Side-chain swaps in a minibinder against a Phascolarctobacterium helix-turn-helix protein

A surface that mixes hydrocarbon with charge poses a particular problem for a binder, which must cover the nonpolar side chains while leaving the charged ones access to water or to a partner. The site studied here, on a helix-turn-helix domain-containing protein from Phascolarctobacterium, was of this kind.

The target sequence, possibly one domain of that protein, was: MWLSVGGMGDVMISEKAMLVGNRIKMMRLAKGLRQKHVADMLTISQSNMSNIESGRSGVNIEHLFTLQEIFACSMNDFFVDIEKSADKSSNKGYTVEDLFKIVAKLKG

The starting design, a helical minibinder of 91 residues, was: SSLAERGEMDEEEFKRQLREVAERLARELIEVGRLKGLSPEEVREVVEEAFSRAAEHVGSVPPEDRVYFDAGLYIRLSAKIRRLAERIAAA

All structures and binding changes were computed by a predictive model, and none was measured at the bench. Each design made one swap in the working design, the best binder up to that point, and was compared with it. Swapped positions always belonged to the binder.

1. The swap F69I altered helix 3, where Phe69 rested against target Ser90 and Asn91. The design scored far below the starting one and was set aside. No reliable binding arrangement was predicted, so the cause remained uncertain, although a side chain branched at the β-carbon may have suited this helical position poorly.

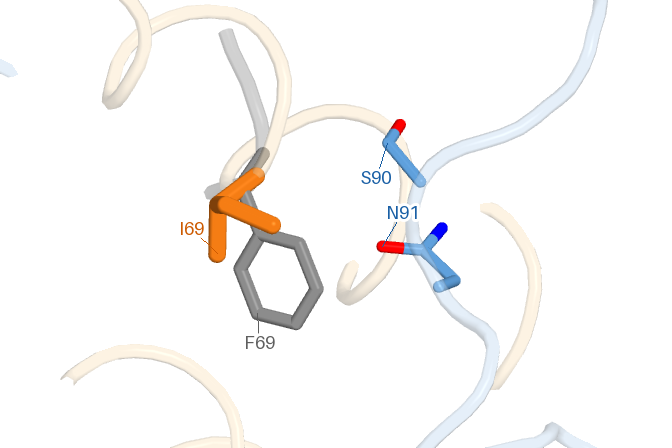
F69I, laid onto the earlier pose beside target Ser90 and Asn91, with the old side chain gray, the new one orange and target residues blue. Here and below, any dashes link polar atoms that lie close in one sampled model; the text goes by what most predictions agree on, which may be fewer bonds.

2. In helix 1, R24M replaced an arginine that lay against target Phe65 and formed a salt bridge with Glu69. This design also scored far below the start, which was retained. The binder could not be placed with confidence. Methionine preserves a long nonpolar stem, so the loss of the charged tip plausibly mattered.

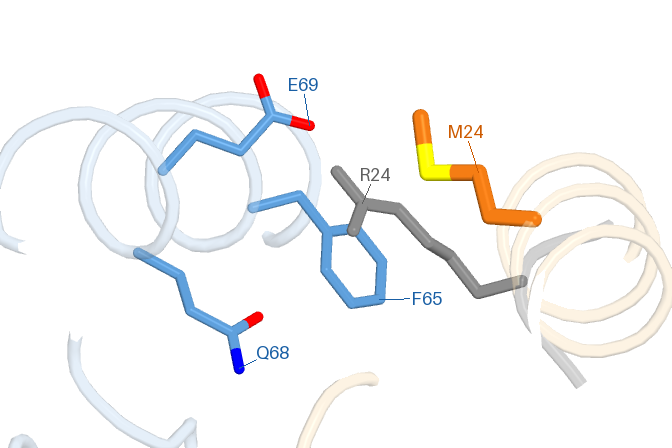
R24M, laid onto the earlier pose, with target Phe65, Gln68 and Glu69.

3. D70L exchanged a helix 3 aspartate that sat against target Ile61. It scored above the start and became the working design. Leu70 still met Ile61, while the binder shifted, gaining a hydrogen bond from its Gln17 to the Ile61 backbone and losing some contact with target Tyr94. Burying a carboxylate against hydrocarbon is costly, and leucine probably removed that penalty.

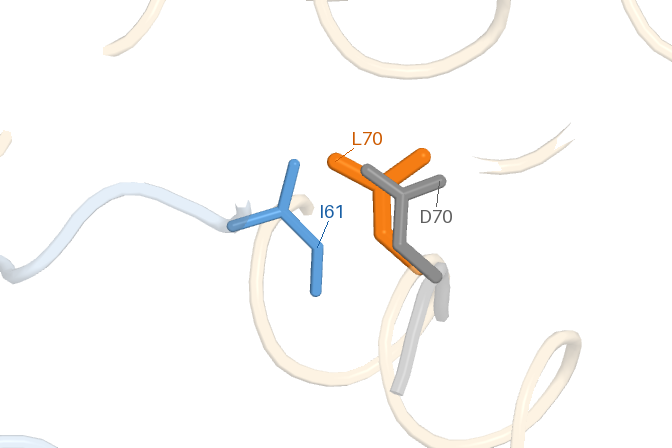
D70L beside target Ile61.

4. Further along helix 3, L84F enlarged a leucine in contact with target Val103 and Leu106. The result was level with the working design, and leucine stayed. The ring found no consistent partner, suggesting that packing here contributed little.

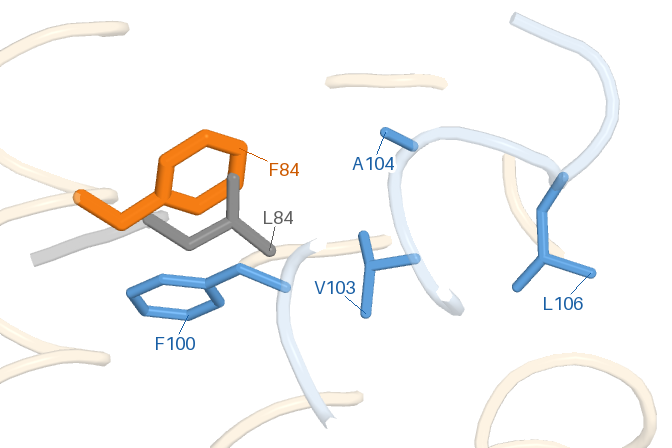
L84F with target Phe100, Val103, Ala104 and Leu106.

5. F69Y added a hydroxyl to Phe69, which now touched target Asn91. The design scored about the same and was not kept. Tyr69 lay against target Tyr94 instead, and the preserved ring apparently served as well as the original.

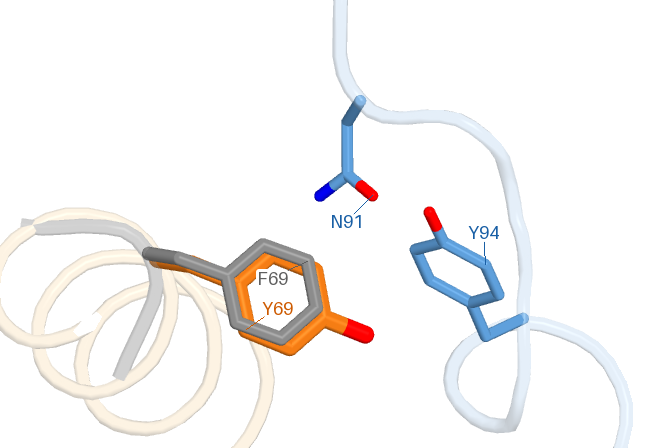
F69Y with target Asn91 and Tyr94.

6. In the binder's N-terminal loop, E5F replaced a glutamate that only grazed target Ser57 and Gly58. It made no appreciable difference, and glutamate remained. Phe5 merely brushed target Arg56 and Ser57, so it probably buried little of its surface.

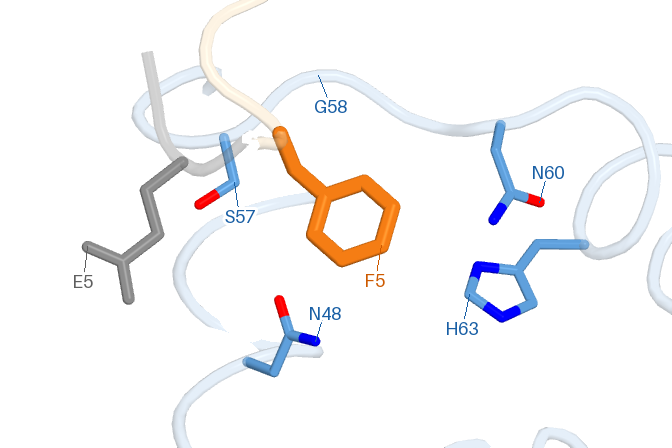
E5F with target Ser57, Gly58 and Asn60, the old binder laid onto the new pose.

7. Y68F removed the hydroxyl from a helix 3 tyrosine that contacted target Lys16, Phe79 and Ile82 and hydrogen-bonded to the Ala17 backbone. It scored on a par with the working design, which stood. Phe68 lost the bond but kept the packing and added target Val20, implying that the hydroxyl was dispensable.

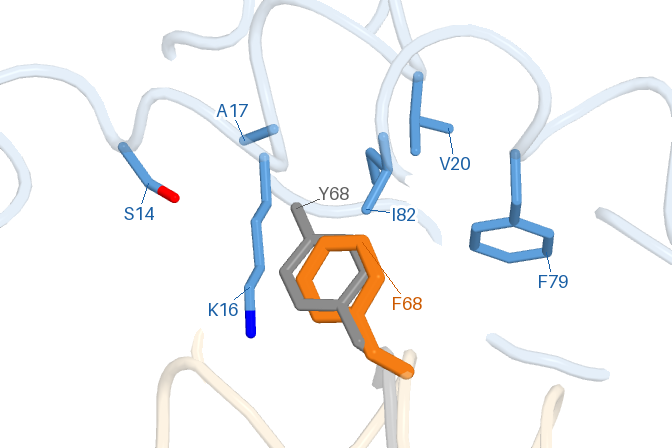
Y68F among target Lys16, Ala17, Val20, Phe79 and Ile82.

8. Q17Y changed a helix 1 glutamine that touched target Asn60 and Ile61 and hydrogen-bonded to the latter's backbone. The design scored below the working design and was dropped. Tyr17 still touched Ile61 and bonded to target Glu62, but the binder moved: its Arg16 lost a salt bridge to Glu62, and its Val21 left Ile61. The bulky ring seemed to disrupt more than it supplied.

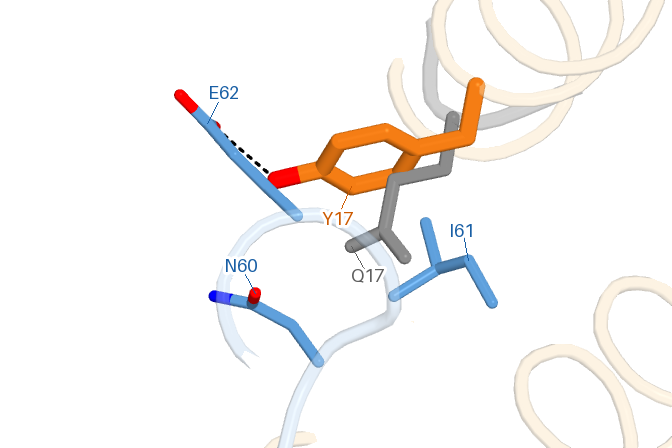
Q17Y with target Asn60, Ile61 and Glu62.

9. One turn along, E20Y replaced a glutamate lying against the like-charged target Glu62. The two designs scored about equally, and the swap was not adopted. Tyr20 spread over target Ile61, Glu62 and Phe65, while binder Leu84 lost target Val103. The contacts did not clearly explain why removing the repulsion brought no gain.

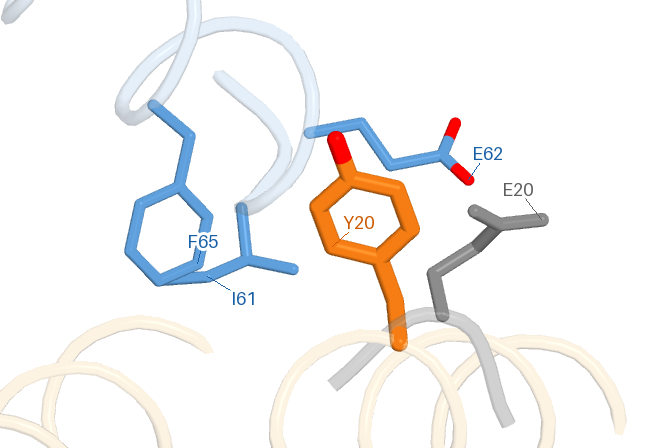
E20Y with target Ile61, Glu62 and Phe65.

10. E5S shortened the loop glutamate at the edge of target Ser57 and Gly58. The outcome was essentially unchanged, so the working design stood. Ser5 only skimmed target Arg56 and Ser57, and removing the charge alone appeared to offer nothing.

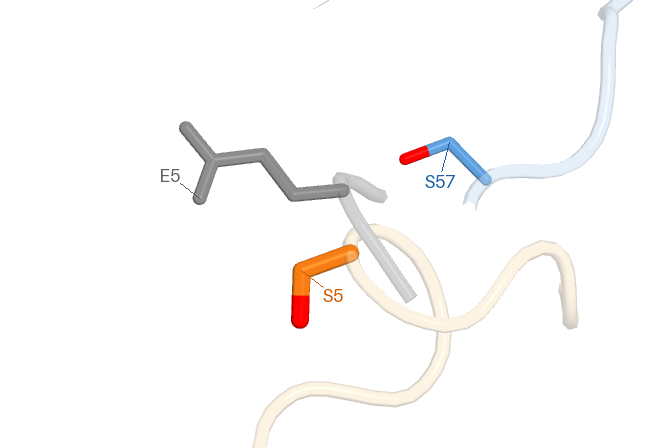
E5S near target Ser57.

11. K80E reversed the charge of a helix 3 lysine that leaned on target Phe100. This design scored level with the working design and was not pursued. Glu80 made only glancing contact with target Val96 and Phe100, so neither the lysine's charge nor its packing seemed important.

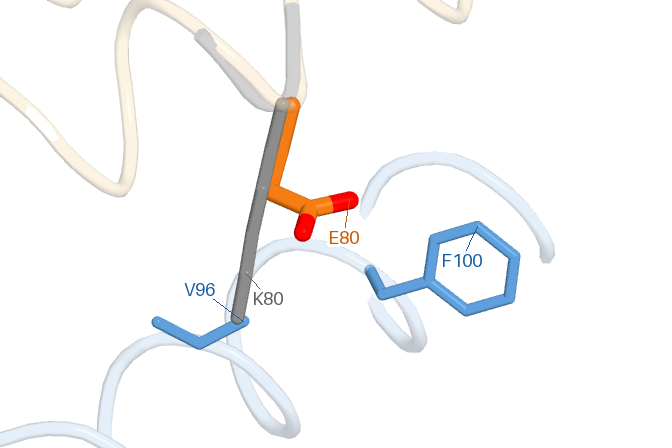
K80E with target Val96 and Phe100.

12. E5Y put tyrosine in place of the glutamate that grazed target Ser57 and Gly58. It scored above the working design and was carried forward alongside D70L. Tyr5 settled against target Trp2 and Ser57, and binder Leu29 and Ala50 reached target Ile102 and Asp98, respectively. Since neither phenylalanine nor serine had helped, ring and hydroxyl may have acted together, although the distant adjustments could also have been responsible.

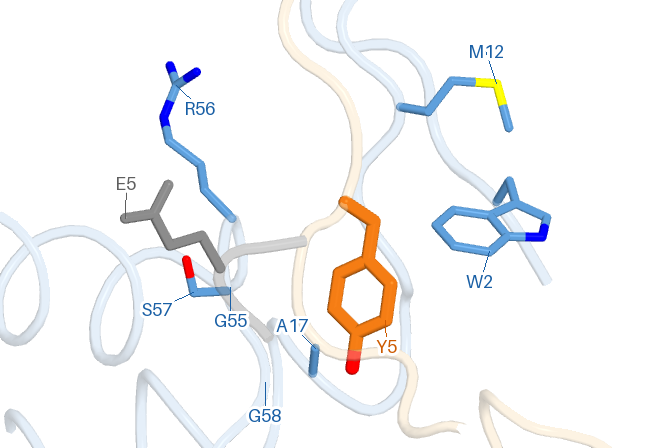
E5Y with target Trp2, Ser57 and their neighbors, the old binder laid onto the new pose.

13. E20H offered another replacement for the glutamate beside target Glu62. It scored much like the working design and was left out. His20 hydrogen-bonded to Glu62, but the recent contacts of binder Leu29 and Ala50 disappeared. Taken with E20Y, this suggested that the neighboring negative charges cost little.

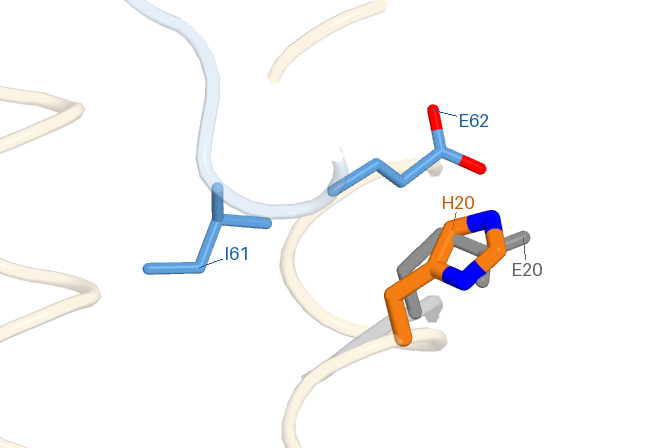
E20H with target Ile61 and Glu62.

14. F69M substituted a flexible chain for Phe69, by then resting on target Tyr94. No clear difference emerged, and phenylalanine was retained. Met69 touched target Ser90 in a shifted complex. An aromatic ring thus seemed unnecessary, which fitted the idea that isoleucine's branching had been the problem, though isoleucine was tested in an earlier background.

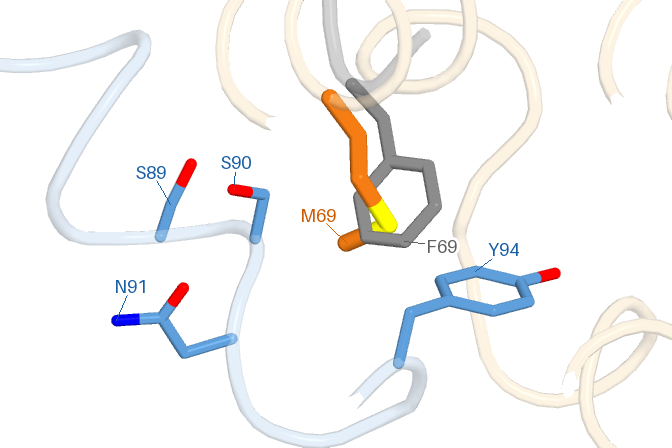
F69M with target Ser89, Ser90, Asn91 and Tyr94.

15. In helix 2, V46A trimmed a valine that contacted target Ile102 and Lys105. The design scored about the same and was not taken further. Ala46 scarcely reached Ile102, but binder Ala50 now touched that residue, perhaps compensating.

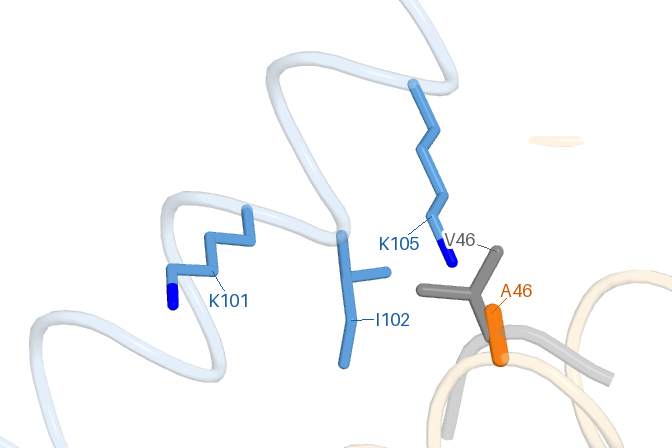
V46A with target Lys101, Ile102 and Lys105.

16. V67L lengthened a valine early in helix 3 that touched target Val59. Scoring above the working design, this variant took its place. Leu67 reached a hydrophobic cluster of target Val20, Ile61, Leu64 and Phe79, and fuller burial there was the likely benefit. Binder Gln17 also gained a hydrogen bond to target Asn60, while binder Tyr68 lost its bond to the target backbone.

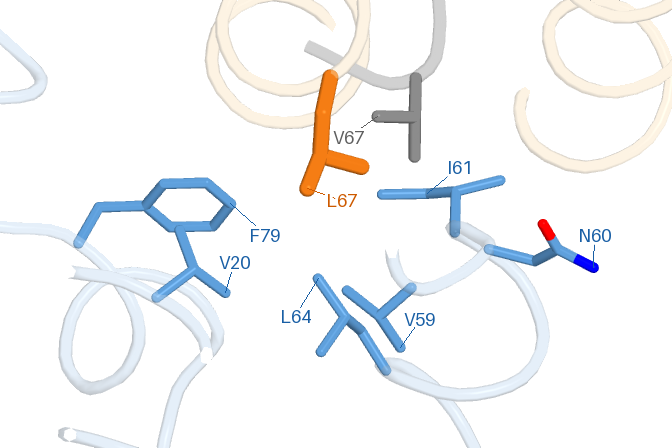
V67L among target Val20, Val59, Ile61, Leu64 and Phe79.

17. R53Y replaced a helix 2 arginine that formed a salt bridge with target Asp98. It scored level with the new working design, which kept its arginine. Tyr53 held no stable contact, but binder Arg24 regained its bridge to target Glu69 and binder Arg87 no longer lay near the like-charged target Lys107, possibly offsetting the loss.

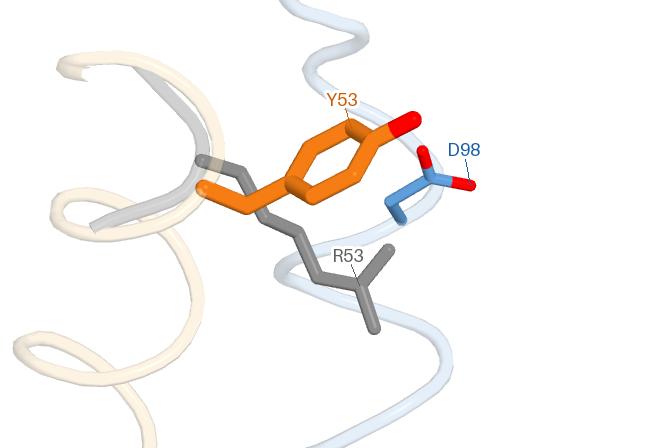
R53Y near target Asp98.

18. K36E reversed the charge of a helix 1 lysine touching target Lys107. The result was comparable to the working design, and the swap was not retained. The binder shifted, with Glu36 making a backbone hydrogen bond to Lys107 and binder Lys80 pairing with target Glu97. Such polar contacts near the target's end may have been too exposed to water to add much.

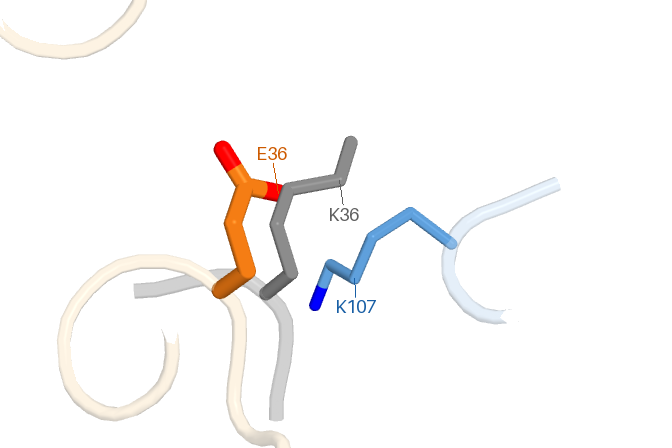
K36E beside target Lys107.

19. Y5S removed the loop ring, which had come to lie against target Ser14, Ala17 and Gly58. The design scored about the same, and tyrosine stayed. Ser5 had no lasting contact with the target, so the earlier advantage of tyrosine apparently depended on context and may have faded once binder Leu67 was present.

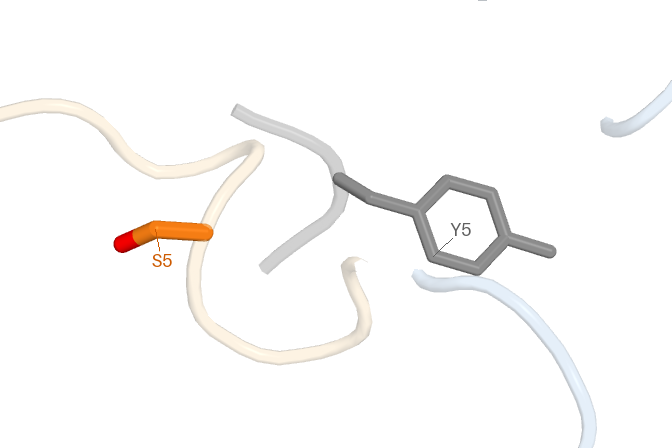
Y5S, the old binder laid onto the new pose, with no target residue near enough to draw.

The best design overall was design 16, which combined D70L, E5Y and V67L. It scored far above the start, and its interface was predicted with confidence. Its sequence was: SSLAYRGEMDEEEFKRQLREVAERLARELIEVGRLKGLSPEEVREVVEEAFSRAAEHVGSVPPEDRLYFLAGLYIRLSAKIRRLAERIAAA

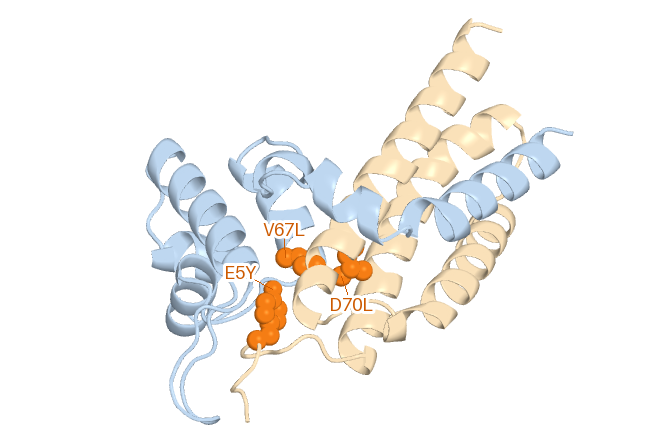
The whole final complex, with the target pale blue, the binder pale orange and the side chains changed by E5Y, V67L and D70L as orange spheres.

Taken together, the predictions favored a nonpolar face on binder helix 3, set against target Val20, Ile61, Leu64, Phe65, Met75 and Phe79. Leucine was preferred to the shorter valine at position 67 and to the charged aspartate at position 70. Binder Tyr68, which could spare its hydroxyl, completed this face with Ala71, Tyr74 and Ile75, which were never varied. Position 69 accepted phenylalanine, tyrosine or methionine.

On binder helix 1, the predictions favored glutamine at position 17, hydrogen-bonded to target Asn60 and Ile61, and arginine at position 24, against target Phe65. That arginine's salt bridge was absent from the best design, so the bridge alone may not explain its value. Tyrosine at binder position 5 helped in one background but was replaceable later, while positions 20, 36, 46, 53, 80 and 84 were indifferent to the swaps tried, even where new contacts formed. For predicted binding, the choices to avoid were isoleucine at position 69, methionine at 24, a bulky tyrosine at 17 and aspartate at 70, against target Ile61.